# A nanobody against a glutamyl-tRNA reductase dimerisation domain protein

A histidine is the only aromatic residue in this helical site, which is otherwise largely acidic, polar and aliphatic. The target is a tetrapyrrole biosynthesis glutamyl-tRNA reductase dimerisation domain-containing protein from Haloferacaceae, and the binder is a 115-residue nanobody. All structures and binding effects here are predicted by computation, not measured in a laboratory.

Target sequence: MTDLSPDVHAVLTQLLDEAREHVRAGDSETAYELVETGETVTKNKVPAGELKARLLHGWAELPSLVEHDPAVATEYLQSMQRLLDEQSG

Starting nanobody: EVQLVESGGGLVQAGESLRLSCAASGSISSSAIYGWYRQPPGKQREGVAAILAFDIEVYAESVKGRFAISKANAKNTVYLQMNSLRPEDTAVYYCKVIQRRSAYWGQGTQVTVSS

Predicted structure:
Amino acid sequence: MTDLSPDVHAVLTQLLDEAREHVRAGDSETAYELVETGETVTKNKVPAGELKARLLHGWAELPSLVEHDPAVATEYLQSMQRLLDEQSG
Amino acid sequence: EVQLVESGGGLVQAGESLRLSCAASGSISSSAIYGWYRQPPGKQREGVAAILAFDIEVYAESVKGRFAISKANAKNTVYLQMNSLRPEDTAVYYCKVIQRRSAYWGQGTQVTVSS
């Protein structure tokens, strides 16, 4: 398994954090854009493996959560951050 | 507060190139995300390209290989080089800056690609 680049880890961390902040602020348009960007970074920059598959699943679930249950979306984004930190080491 | 000014739009023929510029001013985080979006006639606004920390670039599939985003860090200016333009690239192009708790749009610049 190829290790995740520290730069990619930092970018994904930023995208998760900022998506969470915009969900909390009620800016769903920006949150959707950040989620879409996170999915694309994951497809292009995360090495094949379990981390990539799980992150892609998470990104795919988020638009519905942002629309229907923002509090759950916030928690889901935090769980994706934990996954990123635990699987990238 | 952030202000964004797009420039470089215009009328071109299919196959030609344009370069858009977005000059950002105001209180801008060093980690701000710059993106280009476009709104084709009669359609919803869609993402085109973004440049992230560490110069990581992302593109919509429809423009990949033809468009290139870049950033002049010293000037807080982002560019979109648009090559091999097609009539379906016709749209108002918007620059957006995303920060931790705020997001700002430019006023847009028209790009029209004729056959």
């Amino acid at each position: 398994m190829t290790d995740l680049s520290p730069d990619v880890h930092a970018v994904l961390t930023q995208l998760l954090d900022e998506a969470r902040e915009h969900v909390r602020a009620g800016d769903s348009e920006t949150a959707y854009e950040l989620v879409e960007t996170g999915e694309t970074v994951t497809k292009n920059k995360v090495p094949a493996g379990e981390l990539k598959a799980r992150l892609l699943h998470g990104w795919a679930e988020l638009p519905s959560l942002v629309e229907h249950d923002p509090a759950v979306a916030t928690e889901y984004l935090q769980s994706m951050q934990r996954l990123l930190d635990e699987q990238s080491g | 507060e952030v202000q964004l000014v797009e420039s470089g739009g215009g009328l071109v023929q299919a196959g030609e190139s344009l370069r858009l510029s977005c000059a950002a001013s105001g209180s801008i985080s060093s980690s701000a995300i710059y993106g280009w979006y476009r709104q084709p006639p009669g359609k919803q606004r869609e993402g085109v390209a973004a440049i992230l920390a560490f110069d990581i670039e992302v593109y919509a599939e429809s423009v990949k290989g033809r468009f290139a985003i870049s950033k002049a860090n010293a000037k807080n200016t982002v560019y979109l080089q648009m090559n091999s333009l097609r009539p379906e690239d016709t749209a108002v192009y918007y620059c957006k800056v995303i920060q931790r708790r705020s997001a700002y749009w430019g006023q847009g610049t028209q790009v029209t690609v004729s056959s």

Numbering is sequential along each chain and follows no antibody scheme. Every change is made in the binder, and each variant is compared with the reference, the best design so far.

## 1. Asp55Asn

Asp55 in CDR2 has no lasting contact with the target. Removing its charge is predicted to leave binding about the same, and the reference stays. Asn55 makes no lasting contact either, which probably explains the indifference.

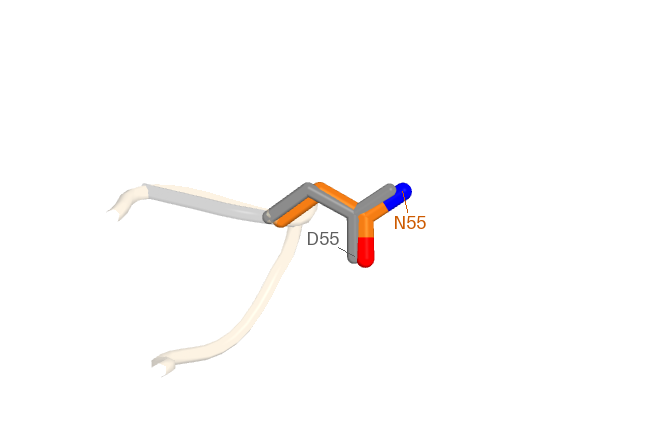
Asp55Asn, with the old side chain gray and the new one orange; target residues, blue in other close-ups, are too distant to appear. Dashes in these pictures mark polar contacts in a single prediction; a bond that most other predictions lack is treated as absent in the text.

## 2. Ser31Leu + Ile33Ser + Ile56Glu + Gln99Tyr

Ser31 (CDR1) and Gln99 (CDR3) form backbone hydrogen bonds with target Gln14 and His22, respectively. Ile33 (CDR1) grazes the target around Leu15, and Ile56 (CDR2) rests on target Val11. This variant is expected to be a much weaker binder. It cannot be placed reliably on the target. A charge against nonpolar Val11 is one plausible cause, but no change is isolated.

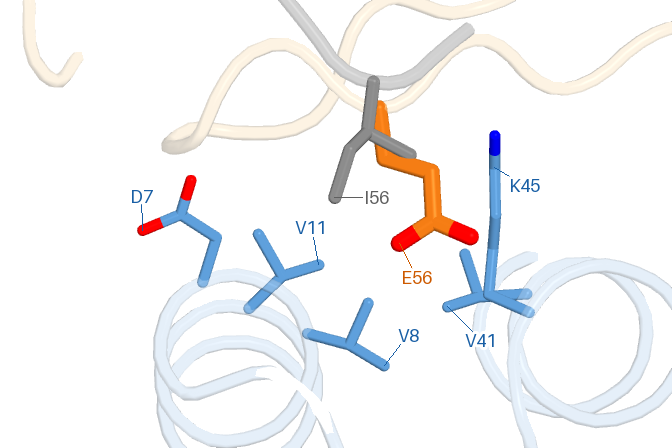
Ile56Glu overlaid on the reference pose, near target Asp7, Val8 and Val11.

## 3. Tyr59Ser

Tyr59 in CDR2 only brushes target Thr40. Serine here is predicted to weaken binding. It keeps that faint contact, while binder Leu52 gains packing against target Leu15 and binder Val58 against target Val41. These contacts do not explain the loss.

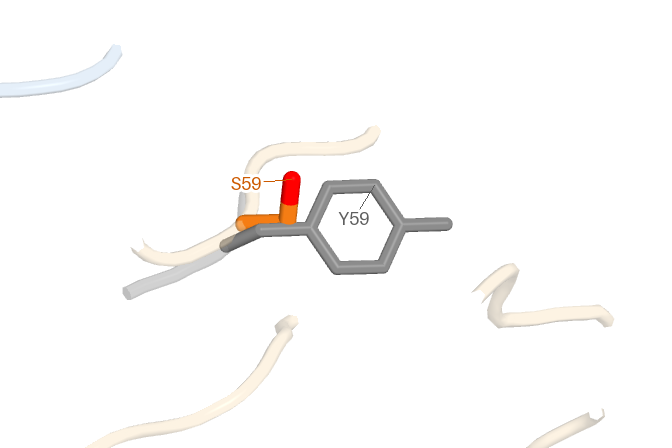
Tyr59Ser, with no target residue close enough to draw.

## 4. Tyr59Glu

The same tyrosine, marginally touching target Thr40, becomes acidic. The result is expected to be a weaker binder. Glu59 still skims Thr40 and binder Leu52 gains target Leu15, but CDR3 loses its backbone bonds to target His22 and its salt bridge to target Asp17. The effect may therefore be indirect.

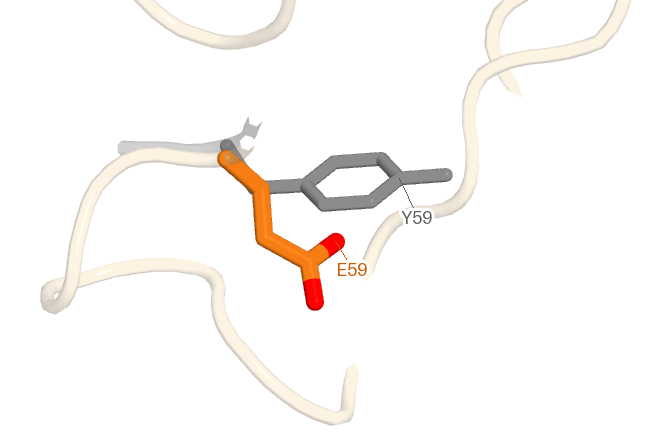
Tyr59Glu, with no target residue in drawing range.

## 5. Ser31His

Ser31 in CDR1 makes a backbone hydrogen bond with target Gln14. Histidine is predicted to weaken binding. The bond survives, so the contacts offer no clear reason, though a bulky ring may suit this loop less well.

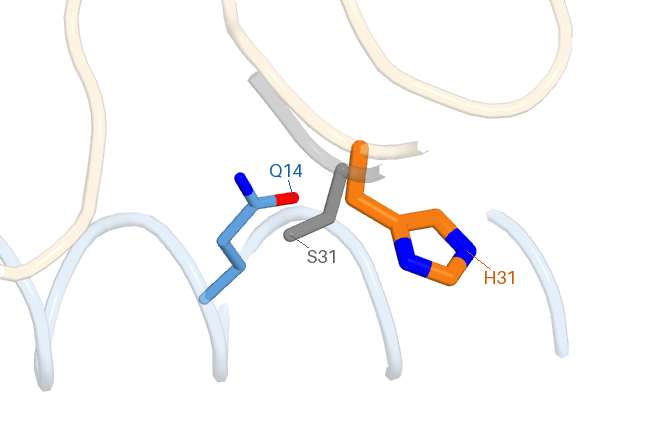
Ser31His beside target Gln14.

## 6. Ile56Val + Val58Leu + Lys96Asp + Arg100Lys

In CDR2, Ile56 lies against target Val11 and Val58 against target Thr40. In CDR3, Lys96 bonds to target Thr30 and Glu33, and Arg100 to target Asp17, Glu21 and His22. Together the changes are predicted to weaken binding greatly, and no dependable complex emerges. Three are conservative, so the charge reversal facing Glu33 is the likeliest cause, though this variant cannot establish that.

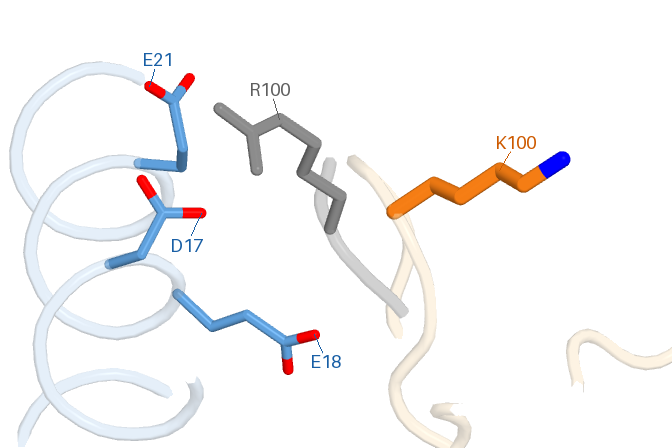
Arg100Lys overlaid on the reference pose, near target Asp17, Glu18 and Glu21.

## 7. Leu52Ala + Ala53Asn + Asp55Gly + Arg100Gly

In CDR2, Leu52 sits against target Val11 and Thr37, Ala53 grazes target Val11 and Gln14, and Asp55 has no steady partner. Arg100 forms salt bridges with target Asp17 and Glu21. The combination is expected to be a much weaker binder. Ala52 loses Thr37, and Gly100 gives up the salt bridges while making backbone bonds to target Glu18 and His22. Reduced packing at position 52 may outweigh small gains elsewhere, but the causes cannot be separated.

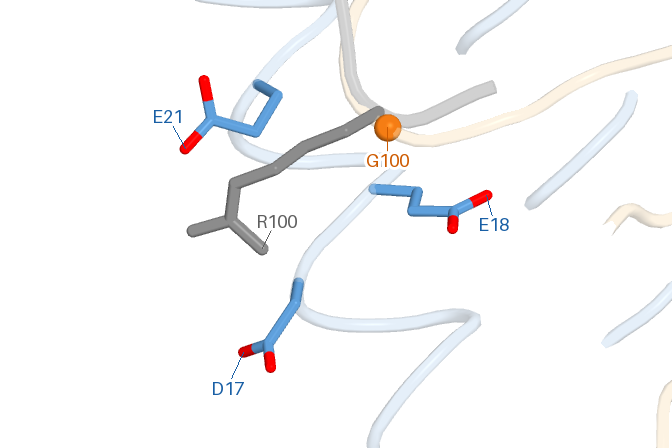
Arg100Gly beside target Asp17, Glu18 and Glu21.

## 8. Leu52Ala + Ala53Arg + Phe54Gly + Ala103Ser

Leu52 and Ala53 adjoin target Val11, and their CDR2 neighbor Phe54 covers target Asp7, Ala10 and Val11. Ala103 in CDR3 lightly touches target His22, Asp27 and Thr30. This set is predicted to weaken binding sharply. Ala52 and Arg53 contact Val11 and Ser103 hydrogen-bonds to Thr30, but Gly54 scarcely reaches Asp7. The new contacts probably cannot replace the lost nonpolar bulk.

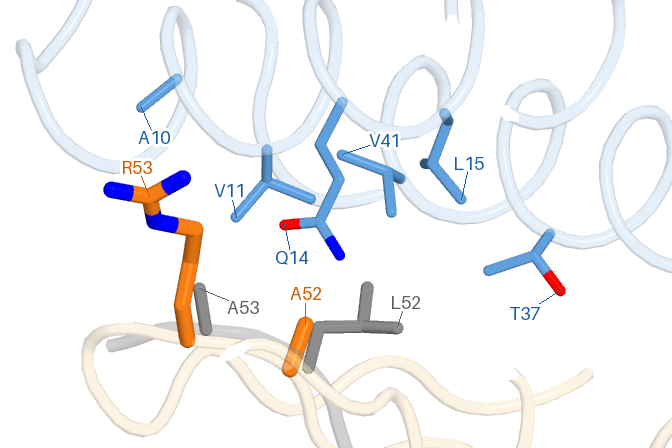
Leu52Ala + Ala53Arg near target Val11, Gln14, Leu15 and Thr37.

## 9. Ile28Val

Ile28 in CDR1 makes no persistent target contact. With valine, the nanobody is expected to be a stronger binder, and it becomes the reference. Val28 has no steady partner either, so direct contact does not explain the gain. An effect on loop shape is possible.

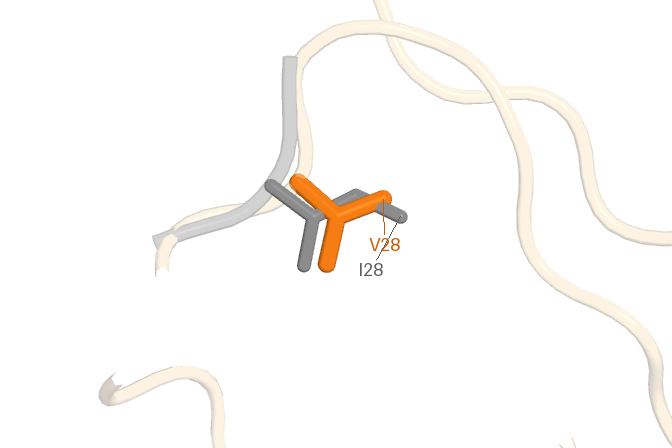
Ile28Val, with no target residue near enough to show.

## 10. Lys96Asp

Lys96 hydrogen-bonds to target Thr30 and lies along target Glu33, forming a salt bridge with it. On its own, this change is predicted to weaken binding severely. No reliable bound arrangement is found, probably because a short acid repels the glutamate that lysine attracts. This change could suffice to explain variant 6.

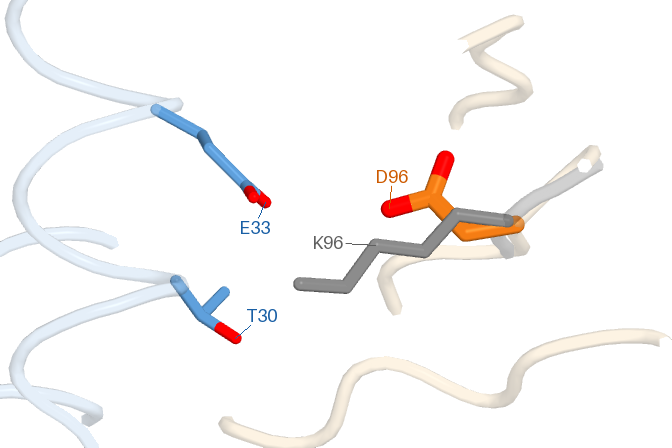
Lys96Asp overlaid on the reference pose, beside target Thr30 and Glu33.

## 11. Gln99Arg

Gln99 in CDR3 forms a backbone hydrogen bond with target His22. The arginine variant is expected to be a far weaker binder. That bond remains, but binder Arg100 loses packing against target Glu18, and binder Arg101 loses its salt bridge to target Glu21. A third consecutive arginine may disturb its neighbors, even against an acidic surface.

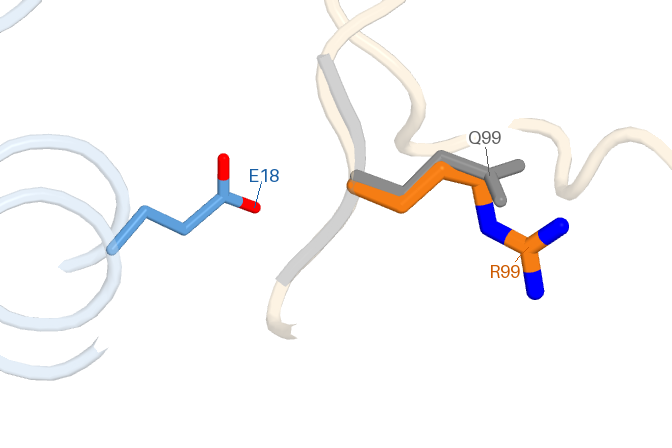
Gln99Arg beside target Glu18.

## 12. Arg100Gly

Arg100 forms salt bridges with target Asp17 and Glu21, leans on target Glu18 and Glu21, and has a backbone bond to target His22. Removing its side chain is predicted to strengthen binding, and the change is carried forward. Gly100 makes backbone bonds to Glu18 and His22, and binder Arg101 now packs against Glu21, although binder Gln99 loses its His22 bond. Glycine may let the loop settle more closely. The loss in variant 7 thus probably involves its CDR2 changes.

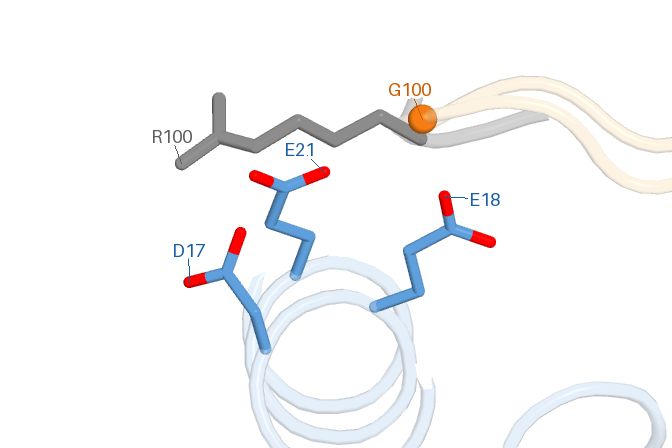
Arg100Gly facing target Asp17, Glu18 and Glu21.

## 13. Ala53Asn + Glu57Thr + Tyr59Ser + Ile98Phe

In CDR2, Ala53 skims target Val11 and Gln14, Glu57 has no steady contact, and Tyr59 brushes target Thr40. Ile98 in CDR3 rests on target Thr30 and Leu34. This variant is expected to be a stronger binder and becomes the reference.

Phe98 extends the packing to target Glu33, while the other new residues touch the target only faintly. Binder Ile33 gains target Leu15, and binder Leu52 gains target Leu15 and Val41. The ring may fill the interface better, but no single change can be credited. Tyr59Ser, unfavorable alone, is either outweighed or tolerated here.

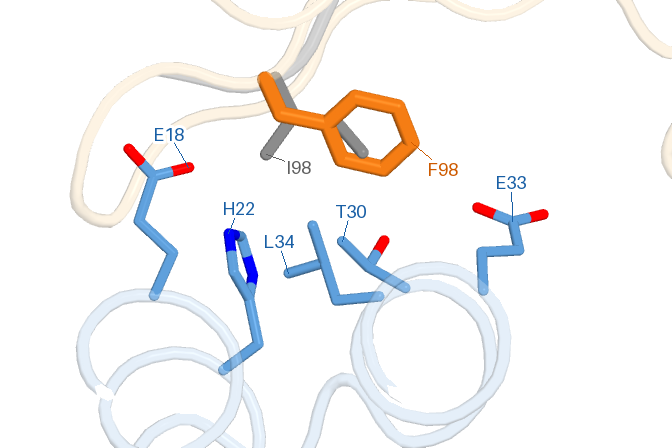
Ile98Phe among target Glu18, His22, Thr30, Glu33 and Leu34.

## 14. Val58Ile

Val58 in CDR2 lies against target Thr40 and Val41. Isoleucine is predicted to leave binding essentially unchanged, so valine stays. Ile58 also reaches target Thr37, suggesting room for an extra carbon but little benefit from it.

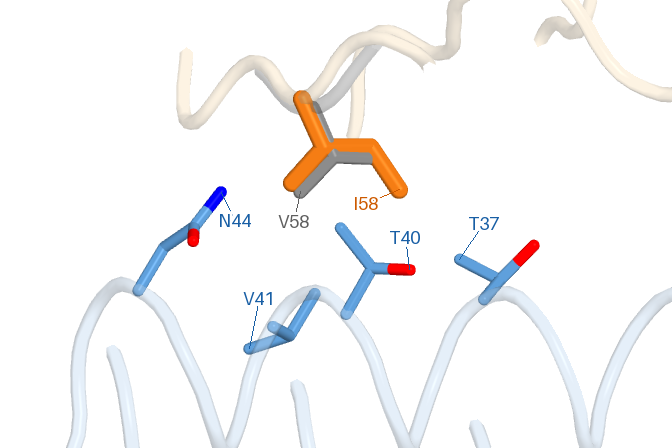
Val58Ile near target Thr37, Thr40, Val41 and Asn44.

## 15. Leu52Tyr

Leu52 nestles among target Val11, Leu15, Thr37 and Val41. Tyrosine is predicted to weaken binding greatly. The variant has no trustworthy placement, probably because a rigid ring with a polar tip does not fit this compact, mostly nonpolar pocket.

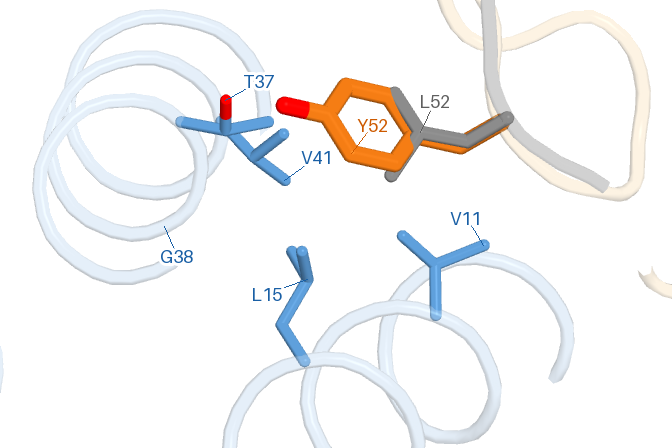
Leu52Tyr overlaid on the reference pose, among target Val11, Leu15, Thr37, Gly38 and Val41.

## 16. Phe54Gly + Thr57Glu + Phe98Ile + Gly100Arg

Phe54 covers target Asp7, Ala10 and Val11, and Thr57 grazes target Lys45. Phe98 contacts target Thr30, Glu33 and Leu34, and Gly100 bonds to target Glu18 and His22. The variant is expected to be a much weaker binder. Arg100 regains its salt bridges and Glu57 makes a backbone bond to Lys45, but Ile98 loses Glu33, Gly54 loses nearly all contact, and nearby packing thins. Three changes restore starting residues, so Phe54Gly cannot take all the blame, though it also features in variant 8.

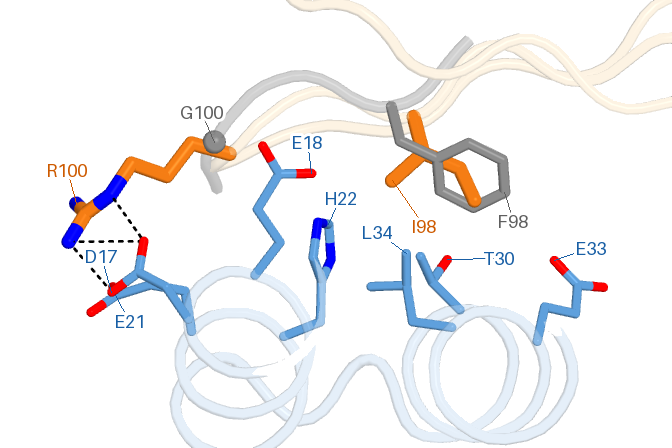
Phe98Ile + Gly100Arg near target Asp17, Glu21, His22, Thr30, Glu33 and Leu34.

## 17. Ile33Val + Thr57Arg + Arg101Ser + Ser102Arg

Ile33 presses against target Gln14 and Leu15, and Thr57 brushes target Lys45. In CDR3, Arg101 packs and forms a salt bridge with target Glu21, while Ser102 just reaches target His22. These changes are predicted to weaken binding sharply, and the reference stays. No reliable complex is obtained. Losing the Glu21 salt bridge is a plausible cause, but it is not tested alone.

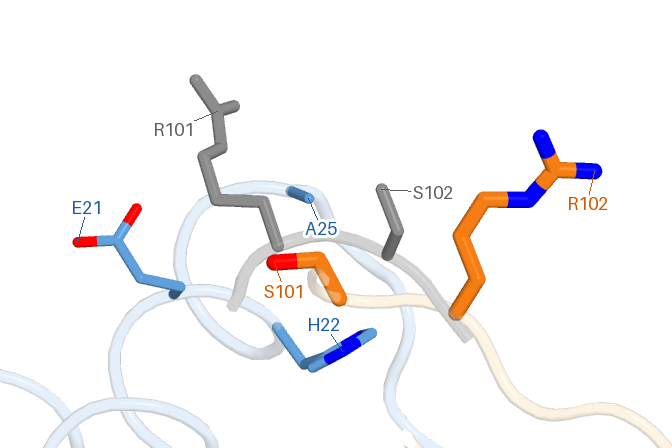
Arg101Ser + Ser102Arg near target Glu21, His22 and Ala25.

## What the predictions favor

The best design carries Ile28Val + Ala53Asn + Glu57Thr + Tyr59Ser + Ile98Phe + Arg100Gly and is expected to be a much stronger binder than the starting nanobody.

Final nanobody: EVQLVESGGGLVQAGESLRLSCAASGSVSSSAIYGWYRQPPGKQREGVAAILNFDITVSAESVKGRFAISKANAKNTVYLQMNSLRPEDTAVYYCKVFQGRSAYWGQGTQVTVSS

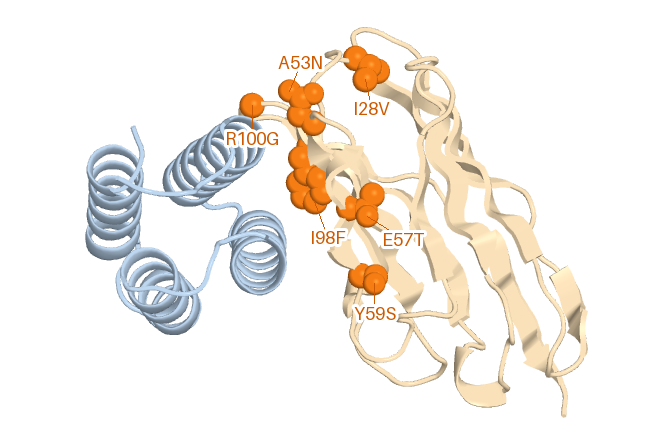
The final complex, with the target pale blue, the binder pale orange and side chains that differ from the start as orange spheres.

The predictions favor nonpolar CDR2 side chains over the patch around target Val11, Leu15 and Val41: leucine at 52, phenylalanine at 54, isoleucine at 56, and valine or isoleucine at 58. The evidence for 54 and 56 comes only from combined changes. In CDR1, Ser31 and Ile33 engage target Gln14, and valine is preferred at 28 for reasons the contacts leave open.

In CDR3, placement appears to matter more than total positive charge. Lys96 pairs with target Glu33, Arg101 pairs with target Glu21, and Gly100 offers its backbone to target Glu18 and His22. Phe98 covers target Thr30, Glu33 and Leu34, though its separate benefit is untested. The binder's framework adds Tyr37 and Trp105 against target Glu33, and Arg45 against target Glu29.

The predictions argue against an acid at binder position 96, tyrosine at 52 and arginine at 99, and less strongly against histidine at 31 or a lone change to serine or glutamate at 59. Every combination that strips bulk from Leu52 or Phe54 is also predicted to weaken binding greatly.